Antibody substitutions against a carrier domain-containing protein

A lone tyrosine sits in a loop between two runs of glutamates on the target, a carrier domain-containing protein. The surrounding site combines these acidic residues with aliphatic side chains and a pair of helical arginines.

Target sequence: MTTALAGTAEFRTLLEEELGLYLEEEDLDRPLDDFPDWDSVLLLRLVTVVERVVGRRIPVADLLEVRTFRQMHQVVTEP

Starting antibody Fv: VH: QVQLVQSGAEVKKPGSSVKVSCKASGGTLDIHVDSWVRQAPGQGLEYLGYIFSHIDFTNYNEKFKGRVTITADKSTSTAYMELSSLRSEDTAVYYCARLIVSRDKDIPEKEVWGQGTMVTVSS VL: DVVMTQSPLSLPVTLGQPASISCRSSQSRLRSKASKGLNWFQQRPGQSPRRLIYKVSNRASGVPDRFSGSGSGTDFTLKISRVEAEDVGVYYCMQLVQMTRTFGQGTKLEIK

Modelled complex:
């Protein structure tokens, strides 16, 4: 369960297929402020999708503190 | 080169179910997403849903939610689509398509399609 | 429901001449990254569809460079610089819109 989204390729593919958010690998390290499309609606949708995938609750408070999509990926893949 | 081979044509009665298989050959260890699309005679393309089997995730077109089930068997490299409570308007060619995403960011994604499976629903 | 509208629906073209197909999303508030998810498919008579263009402008493997895609926001275009006999078929756009993958109605390209 905790390994489901272990790679960034899996994470990016999920973002594309479920959220319609098309990120290159290099985009994962850019500040979230560079992505005006990223908002609380997409954050809630991401949490919903990831919880279905990993089968556990995701710490939303930690997601509010990330500054990049790579940090977001790290939060969603931690046990 | 990845190829997708689908199961053969089916004739079904209304109210029954059909299960179409899609077997991949020549594949790699890259990640993939298997989608299902149908085309009624003389009509356009209609999306049914997908499976991202690497993470055990499925998503369905809301129009078909409750009637469609998409599964995969990793040991045989085969995806399945089952449509239940068949009606005459479900008569269509059913296609599987595989999106292949390389773990190497420099290798572009690929998409391959199966040959299609005709499903005819008639009394 | 959001609709992908193609224009024209029927496109007779003289061999060797250019062709252009438009695709428009009815959703006016597409996210800028989401607008990059526009695909074009070709279905030759009697064949399965194949992807020609992904992420607006990337040609899929094996697609000749006479095919090009462009566009942003809600408006997208597929161009064929010189139509060949093998280009006969139906062309579809497709995009993820409001969690639904939606195809356009198709554009039938014919040689006149």
């Amino acid at each position: 369960m905790t390994t489901a989204l272990a790679g960034t390729a899996e994470f990016r593919t999920l973002l594309e297929e479920e959220l319609g958010l098309y990120l290159e690998e290099e985009d994962l390290d850019r500040p979230l402020d560079d992505f005006p499309d990223w908002d609380s609606v997409l954050l809630l949708r991401l949490v919903t999708v990831v919880e279905r995938v990993v089968g556990r609750r995701i710490p939303v408070a930690d997601l509010l503190e990330v500054r990049t999509f790579r940090q977001m990926h790290q939060v969603v893949t931690e046990p | 080169q990845v190829q997708l081979v689908q199961s053969g044509a089916e004739v079904k009665k209304p109210g029954s179910s059909v299960k179409v298989s899609c077997k991949a050959s020549g594949g790699t260890l890259d990640i993939h997403v298997d989608s299902w699309v149908r085309q009624a005679p003389g009509q356009g393309l209609e999306y049914l849903g997908y499976i991202f089997s690497h993470i055990d995730f499925t998503n369905y077109n809301e129009k078909f939610k409750g009637r469609v089930t998409i599964t995969a068997d990793k040991s045989t490299s085969t995806a399945y689509m089952e449509l239940s409570s068949l009606r005459s308007e479900d008569t269509a060619v059913y296609y599987c398509a595989r999106l292949i995403v390389s773990r190497d960011k420099d290798i572009p994604e690929k998409e391959v399609w199966g040959q299609g499976t005709m499903v005819t629903v008639s009394s | 429901d959001v609709v992908m509208t193609q224009s024209p629906l029927s496109l007779p073209v003289t061999l060797g001449q250019p062709a252009s197909i438009s695709c428009r999303s009815s959703q006016s508030r597409l996210r800028s990254k989401a607008s990059k998810g526009l695909n074009w498919f070709q279905q030759r008579p009697g064949q399965s569809p194949r992807r020609l263009i992904y992420k607006v402008s990337n040609r899929a493997s094996g697609v000749p460079d006479r095919f090009s895609g462009s566009g942003s926001g809600t408006d997208f275009t597929l161009k064929i610089s010189r139509v060949e006999a093998e280009d006969v078929g139906v062309y579809y756009c497709m995009q993820l819109v409001q969690m639904t993958r939606t195809f356009g109605q198709g554009t039938k390209l014919e040689i006149k």

Every structure and binding outcome here comes from computation, and none has been measured. Antibody residues carry HC for the heavy chain or LC for the light chain and are numbered sequentially along each chain; residues without a chain label belong to the target. Each variant is made from, and compared with, the best design so far, called the incumbent.

The first variant is HC L99F + LC L96F. HC Leu99 in CDR-H3 only grazes target Glu17, while LC Leu96 in CDR-L3 rests against Gly20. Given this pair, the model would expect greatly diminished binding. No reliable pose emerges. One or both rings may be too bulky so close to the target, but their effects cannot be separated.

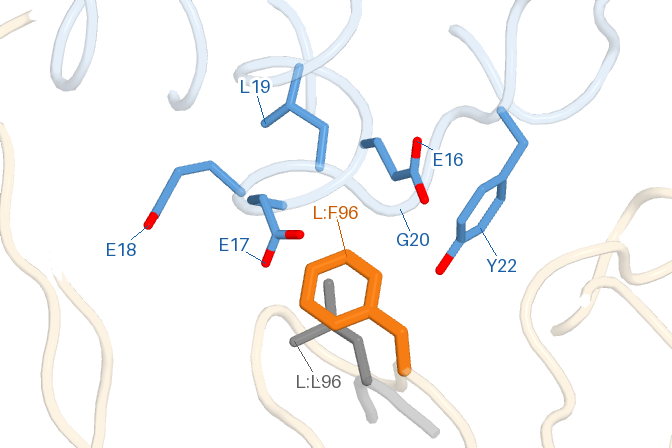
LC L96F near target Glu17, Gly20 and Tyr22, with the old side chain gray, the new one orange and target residues blue. Here and below, any dashes link polar atoms that lie close in one sampled model; the text follows the consensus of the predictions, so the two can differ.

HC F52N + LC M99Q replaces hydrophobic side chains with amides. HC Phe52 in CDR-H2 covers Glu10, Thr13 and Leu14 on a target helix, and LC Met99 in CDR-L3 lies against Arg45. The way I see it, the pair is a large predicted loss for binding. The antibody can no longer be placed with confidence. Losing the ring's broad contact is a plausible cause, though the glutamine may contribute.

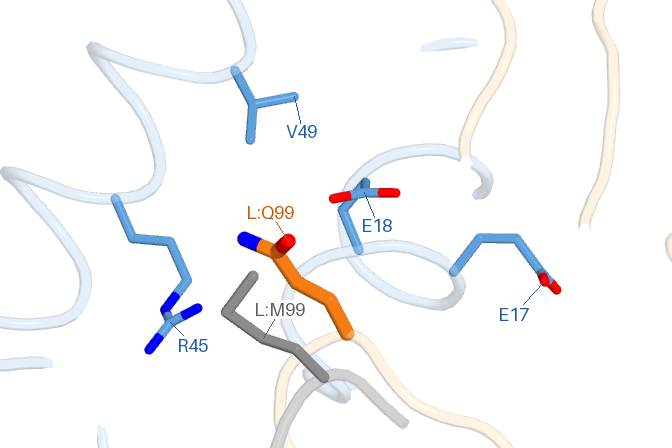
LC M99Q laid onto the incumbent's pose, with target Glu17, Glu18, Arg45 and Val49.

LC G37I adds a branched side chain in CDR-L1, where the glycine just brushes target Tyr22. With this substitution, the modelled complex seems about as tightly bound. The isoleucine reaches Glu16 and Gly20, but HC Lys105 leaves Glu25 and LC Ser32 loses a hydrogen bond to Asp37. Gains and losses may cancel, and the starting design remains the incumbent.

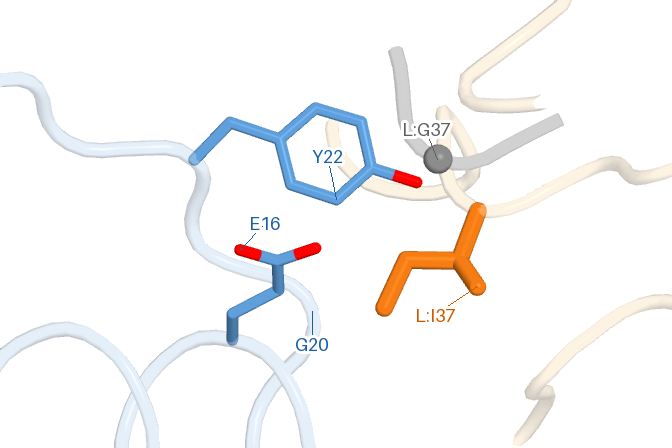
LC G37I beside target Glu16, Gly20 and Tyr22.

HC R103D reverses a charge in CDR-H3, where the arginine forms a salt bridge with target Glu10. Given this reversal, the model would expect diminished binding. The resulting pose is uncertain. An aspartate here would probably turn attraction into repulsion between carboxylates.

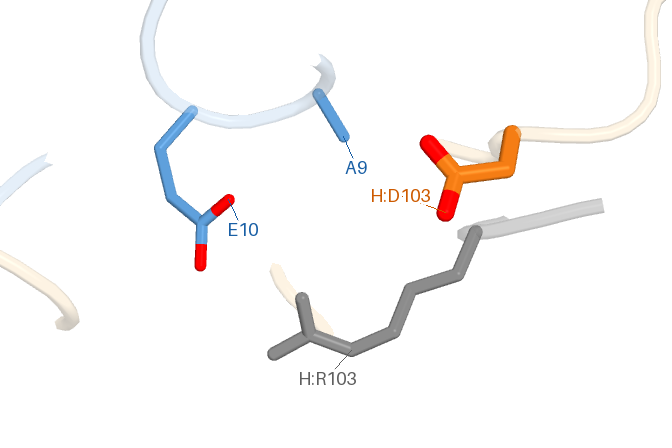
HC R103D beside target Ala9 and Glu10.

LC L96P puts proline in place of the leucine that touches target Gly20. As I read the prediction, it is a non-event for binding. The proline's backbone hydrogen-bonds to Tyr22, while LC Ser32 gives up a hydrogen bond to Asp37. Leucine itself appears dispensable here, but the substitution is not kept.

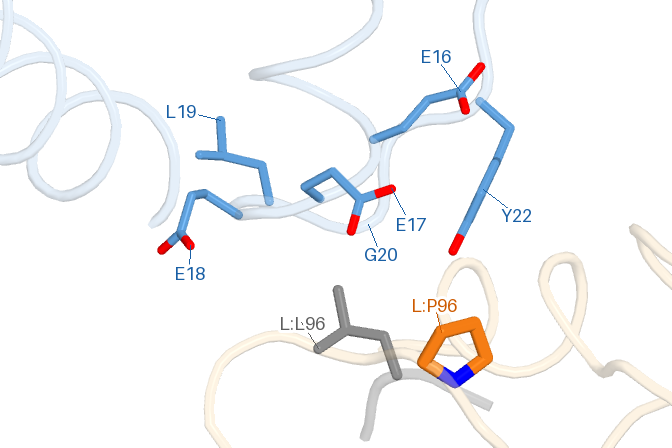
LC L96P with target Glu16 through Gly20 and Tyr22.

HC F52P puts proline in place of the ring lying across target Glu10, Thr13 and Leu14. With this substitution, the modelled complex seems far more loosely bound. No dependable arrangement is found. Proline covers much less surface and also constrains the backbone. Together with the asparagine-containing variant, this suggests that the target helix needs a broad hydrophobic partner.

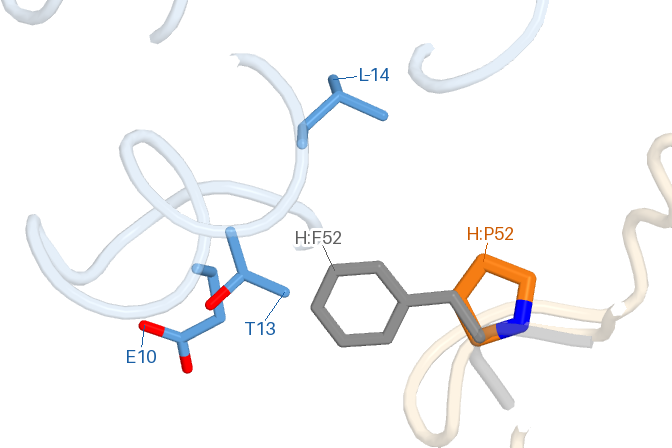
HC F52P laid onto the incumbent's pose, with target Glu10, Thr13 and Leu14.

HC Y50V + LC K36L alters both chains. HC Tyr50 in CDR-H2 leans on target Glu17 and hydrogen-bonds to Glu18, while LC Lys36 in CDR-L1 lies against Tyr22. Given these substitutions, the model would expect sharply diminished binding. It settles on no clear pose. Valine cannot supply the tyrosine's hydrogen bond, and leucine removes a positive charge near an acidic surface, so either could be responsible.

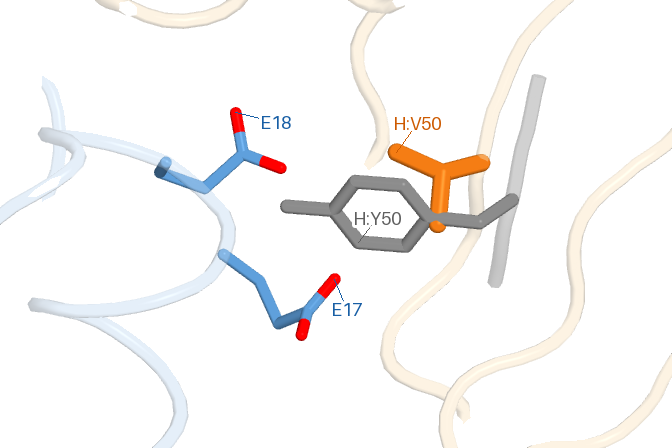
HC Y50V beside target Glu17 and Glu18.

LC R101L changes a CDR-L3 arginine that rests on target Glu17, pairs with its carboxylate and hydrogen-bonds to its backbone. The way I see it, this is a large loss for predicted binding. The complex has no trustworthy pose. Leucine offers bulk without charge or side-chain donors, which suggests that the polar interactions are what matter.

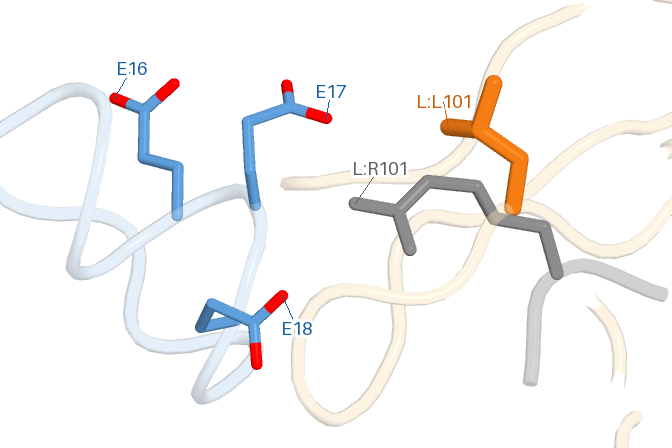
LC R101L laid onto the incumbent's pose, with target Glu16, Glu17 and Glu18.

HC I55V + LC R101L combines that same change opposite Glu17 with a shorter side chain in CDR-H2, where HC Ile55 nestles among target Ala4, Leu5, Leu14 and Val53. With both, the predicted complex seems much more loosely bound. Its geometry is again unresolved. LC R101L alone is enough to produce such a drop, so little can be learned about the valine.

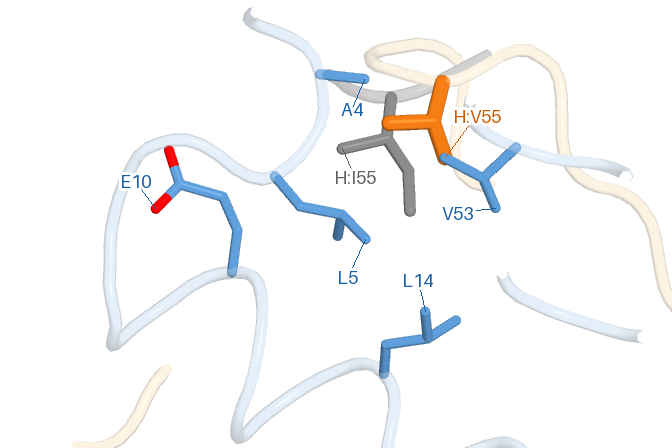
HC I55V laid onto the incumbent's pose, with target Ala4, Leu5, Leu14 and Val53.

HC Y50H + HC F57H exchanges two CDR-H2 rings. HC Tyr50 contacts target Glu17 and Glu18, and HC Phe57 sits against Glu18, Val49, Arg52 and Val53. Given the two histidines, the model would expect essentially unaltered binding. Both hydrogen-bond to Glu18, and HC His57 also bonds to Arg52 while still touching the valines. HC Asn59 loses its own bond to Glu18. Histidine seems to preserve enough shape and polarity to stand in, but the incumbent stays.

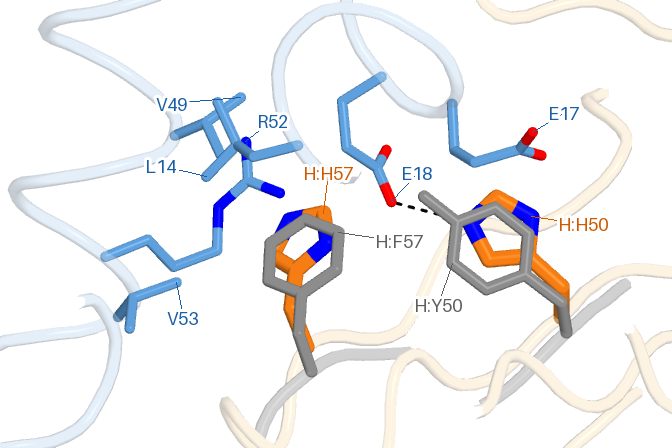
HC Y50H + HC F57H with target Glu17, Glu18, Val49, Arg52 and Val53.

HC F57K puts a flexible, charged side chain in place of the ring bordering target Glu18, Val49, Arg52 and Val53. To my eye, it is a predicted loss for binding. The antibody adopts a different pose, with the lysine against Leu64. Unlike phenylalanine or histidine, lysine offers the valines no flat face, and its charge may be unwelcome beside Arg52.

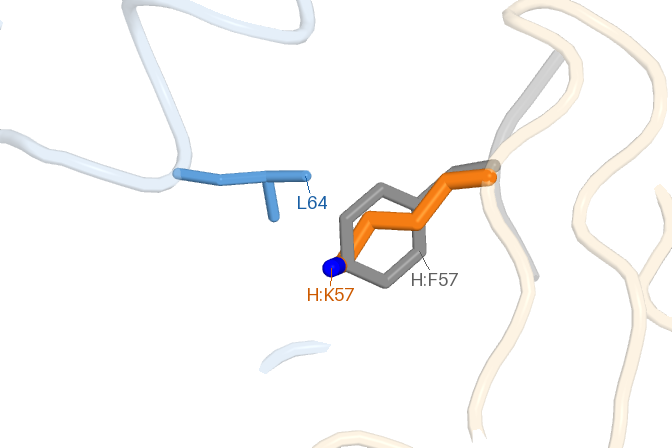
HC F57K near target Leu64, with the incumbent laid onto the new pose.

LC A34V + LC R101A enlarges a CDR-L1 alanine that scarcely reaches target Asp37 and truncates the arginine paired with Glu17. With this combination, the computed complex seems far more loosely bound. No convincing pose remains. Loss of the arginine is the likelier cause in view of LC R101L, although the valine is not tested alone.

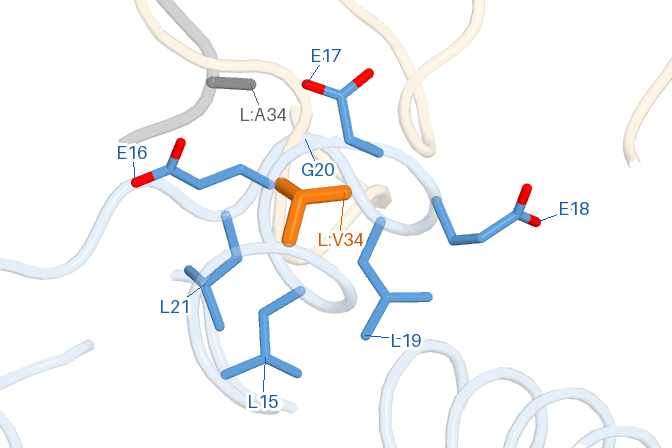
LC A34V laid onto the incumbent's pose, with target Leu15 through Leu21.

LC G37Q brings a long polar side chain to the position in marginal contact with target Tyr22. Given this substitution, the model would expect diminished binding. The pose is too uncertain for contacts to explain why. Since isoleucine is tolerated, size alone is an unlikely reason; the amide may lack suitable partners.

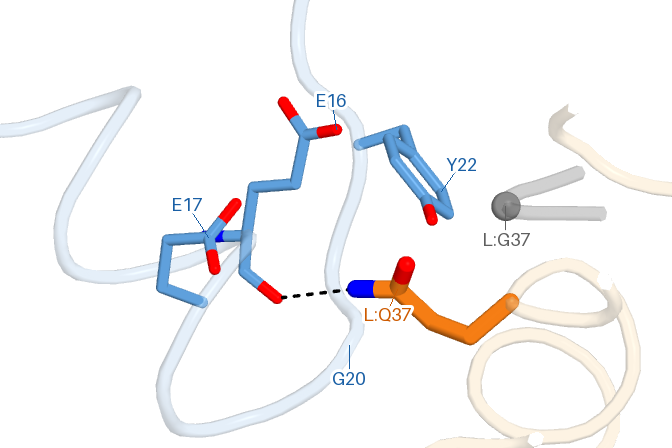
LC G37Q with target Glu16, Glu17, Gly20 and Tyr22.

LC K33Q neutralizes a CDR-L1 lysine that has no consistent contact with the target. The way I see it, this is a gain for predicted binding. The glutamine lies against Leu21 and Asp37, hydrogen-bonds to the backbone of Tyr22, and bonds to Asp37 through its own backbone. An amide can both donate and accept hydrogen bonds, which probably suits these target loops better than an unpaired charge. This variant becomes the incumbent.

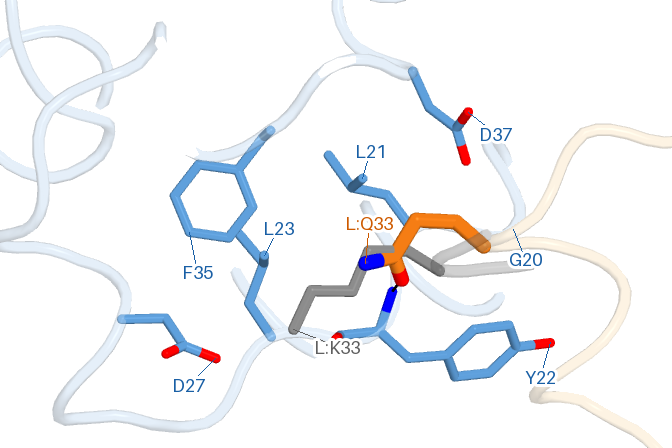
LC K33Q with target Leu21, Tyr22, Asp37 and their neighbors.

LC M99G removes a CDR-L3 side chain that, in the new incumbent, touches target Leu19 and Arg45. With glycine here, the modelled complex seems more tightly bound. LC Gly99 makes a backbone-to-backbone hydrogen bond with Glu17. LC Leu96 now meets Glu17 and LC Gln98 meets Arg45, while HC Tyr50 loses its contact with Glu17. Glycine's small size and flexibility may let the loop settle against the target. It is carried forward with LC K33Q.

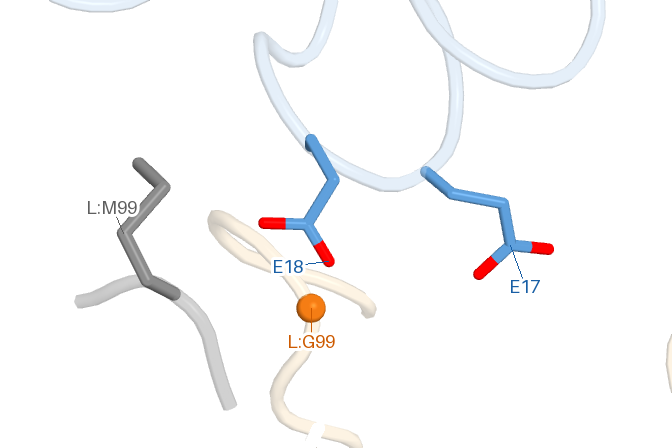
LC M99G near target Glu17 and Glu18, with the previous binder laid onto the new pose.

HC E111Y changes a CDR-H3 glutamate that makes no lasting contact with the target. Given this substitution, the model would expect binding that is about unaltered. The tyrosine finds no steady partner either, presumably because the position lies outside the interface. It is not retained.

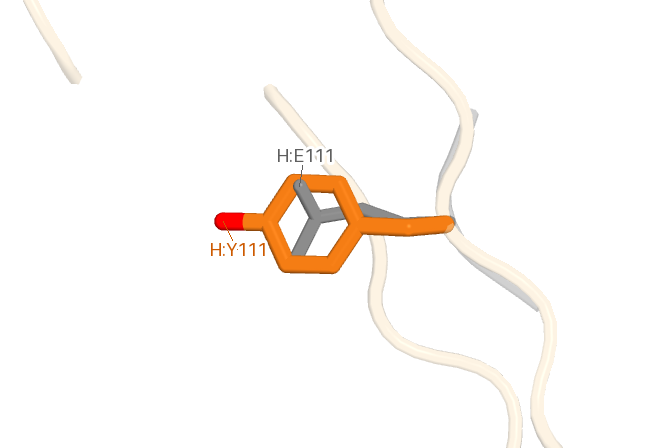
HC E111Y, with no target residue close enough to be drawn.

LC R101Q offers a neutral amide in place of the arginine that still forms a salt bridge with target Glu17. As I see it, this is a large predicted loss for binding. The glutamine makes no stable target contact, although HC Tyr50 returns to Glu17. Taken with the leucine and alanine variants, this points to a need for arginine's charge and reach.

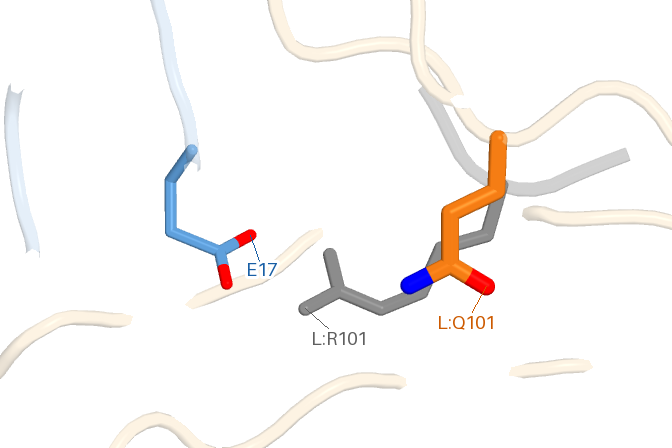
LC R101Q beside target Glu17.

HC I55L + HC N59R changes two CDR-H2 residues. In the incumbent, HC Ile55 touches target Ala4, Leu5, Glu10, Leu14 and Val53, and HC Asn59 hydrogen-bonds to Glu18. With this pair, the predicted complex seems more tightly bound. Leucine keeps the same neighbors, while arginine lies along Glu18 and forms a salt bridge with it, despite approaching the like charges of Arg45 and Arg52. The salt bridge, a better leucine fit or both could explain the gain. Both substitutions are kept.

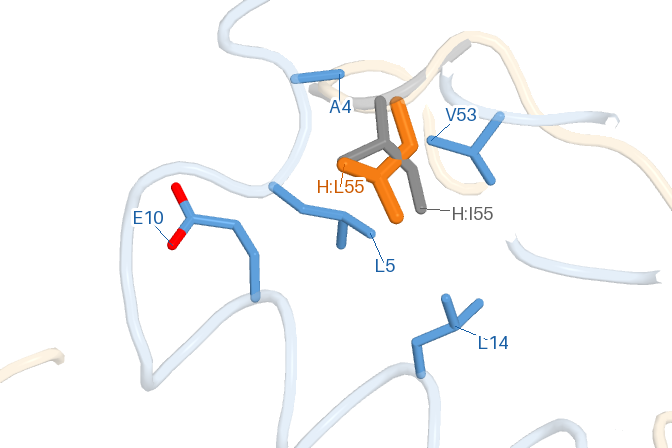
HC I55L with target Ala4, Leu5, Glu10, Leu14 and Val53.

The best design overall carries HC I55L + HC N59R + LC K33Q + LC M99G. It is predicted to bind far better than the starting design, and its interface is modelled with confidence.

Final sequence: VH: QVQLVQSGAEVKKPGSSVKVSCKASGGTLDIHVDSWVRQAPGQGLEYLGYIFSHLDFTRYNEKFKGRVTITADKSTSTAYMELSSLRSEDTAVYYCARLIVSRDKDIPEKEVWGQGTMVTVSS VL: DVVMTQSPLSLPVTLGQPASISCRSSQSRLRSQASKGLNWFQQRPGQSPRRLIYKVSNRASGVPDRFSGSGSGTDFTLKISRVEAEDVGVYYCMQLVQGTRTFGQGTKLEIK

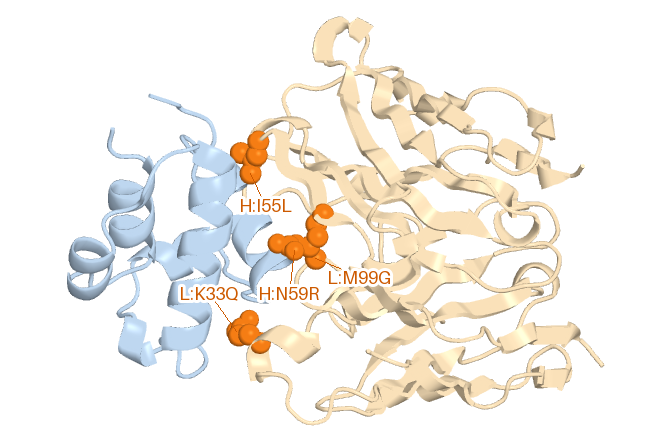
The whole final complex, with the target pale blue, the antibody pale orange and side chains that differ from the start as orange spheres.

The predictions favor a binder that meets the target's helical glutamates with well-placed arginines: LC Arg101 at Glu17 above all, and HC Arg103 at Glu10. At Glu18 they favor hydrogen-bond donors, supplied by HC Tyr50 and HC Arg59, though that arginine is only tested alongside HC Leu55. CDR-H2 provides the main nonpolar contact, with a broad aromatic at HC 52 over Thr13 and Leu14, an aliphatic side chain at HC 55 among Leu5, Leu14 and Val53, and a ring at HC 57 against Val49 and Val53.

On the light chain, the predictions also reward access to the target's backbone, through glutamine at LC 33 and glycine at LC 99. They argue against neutral replacements at LC 101, an acid at HC 103, removing the ring at HC 52 or HC 57, and glutamine at LC 37. The pairs HC L99F + LC L96F and HC Y50V + LC K36L are likewise disfavored. Even on this acidic site, positive charge appears most useful where it reaches a particular carboxylate.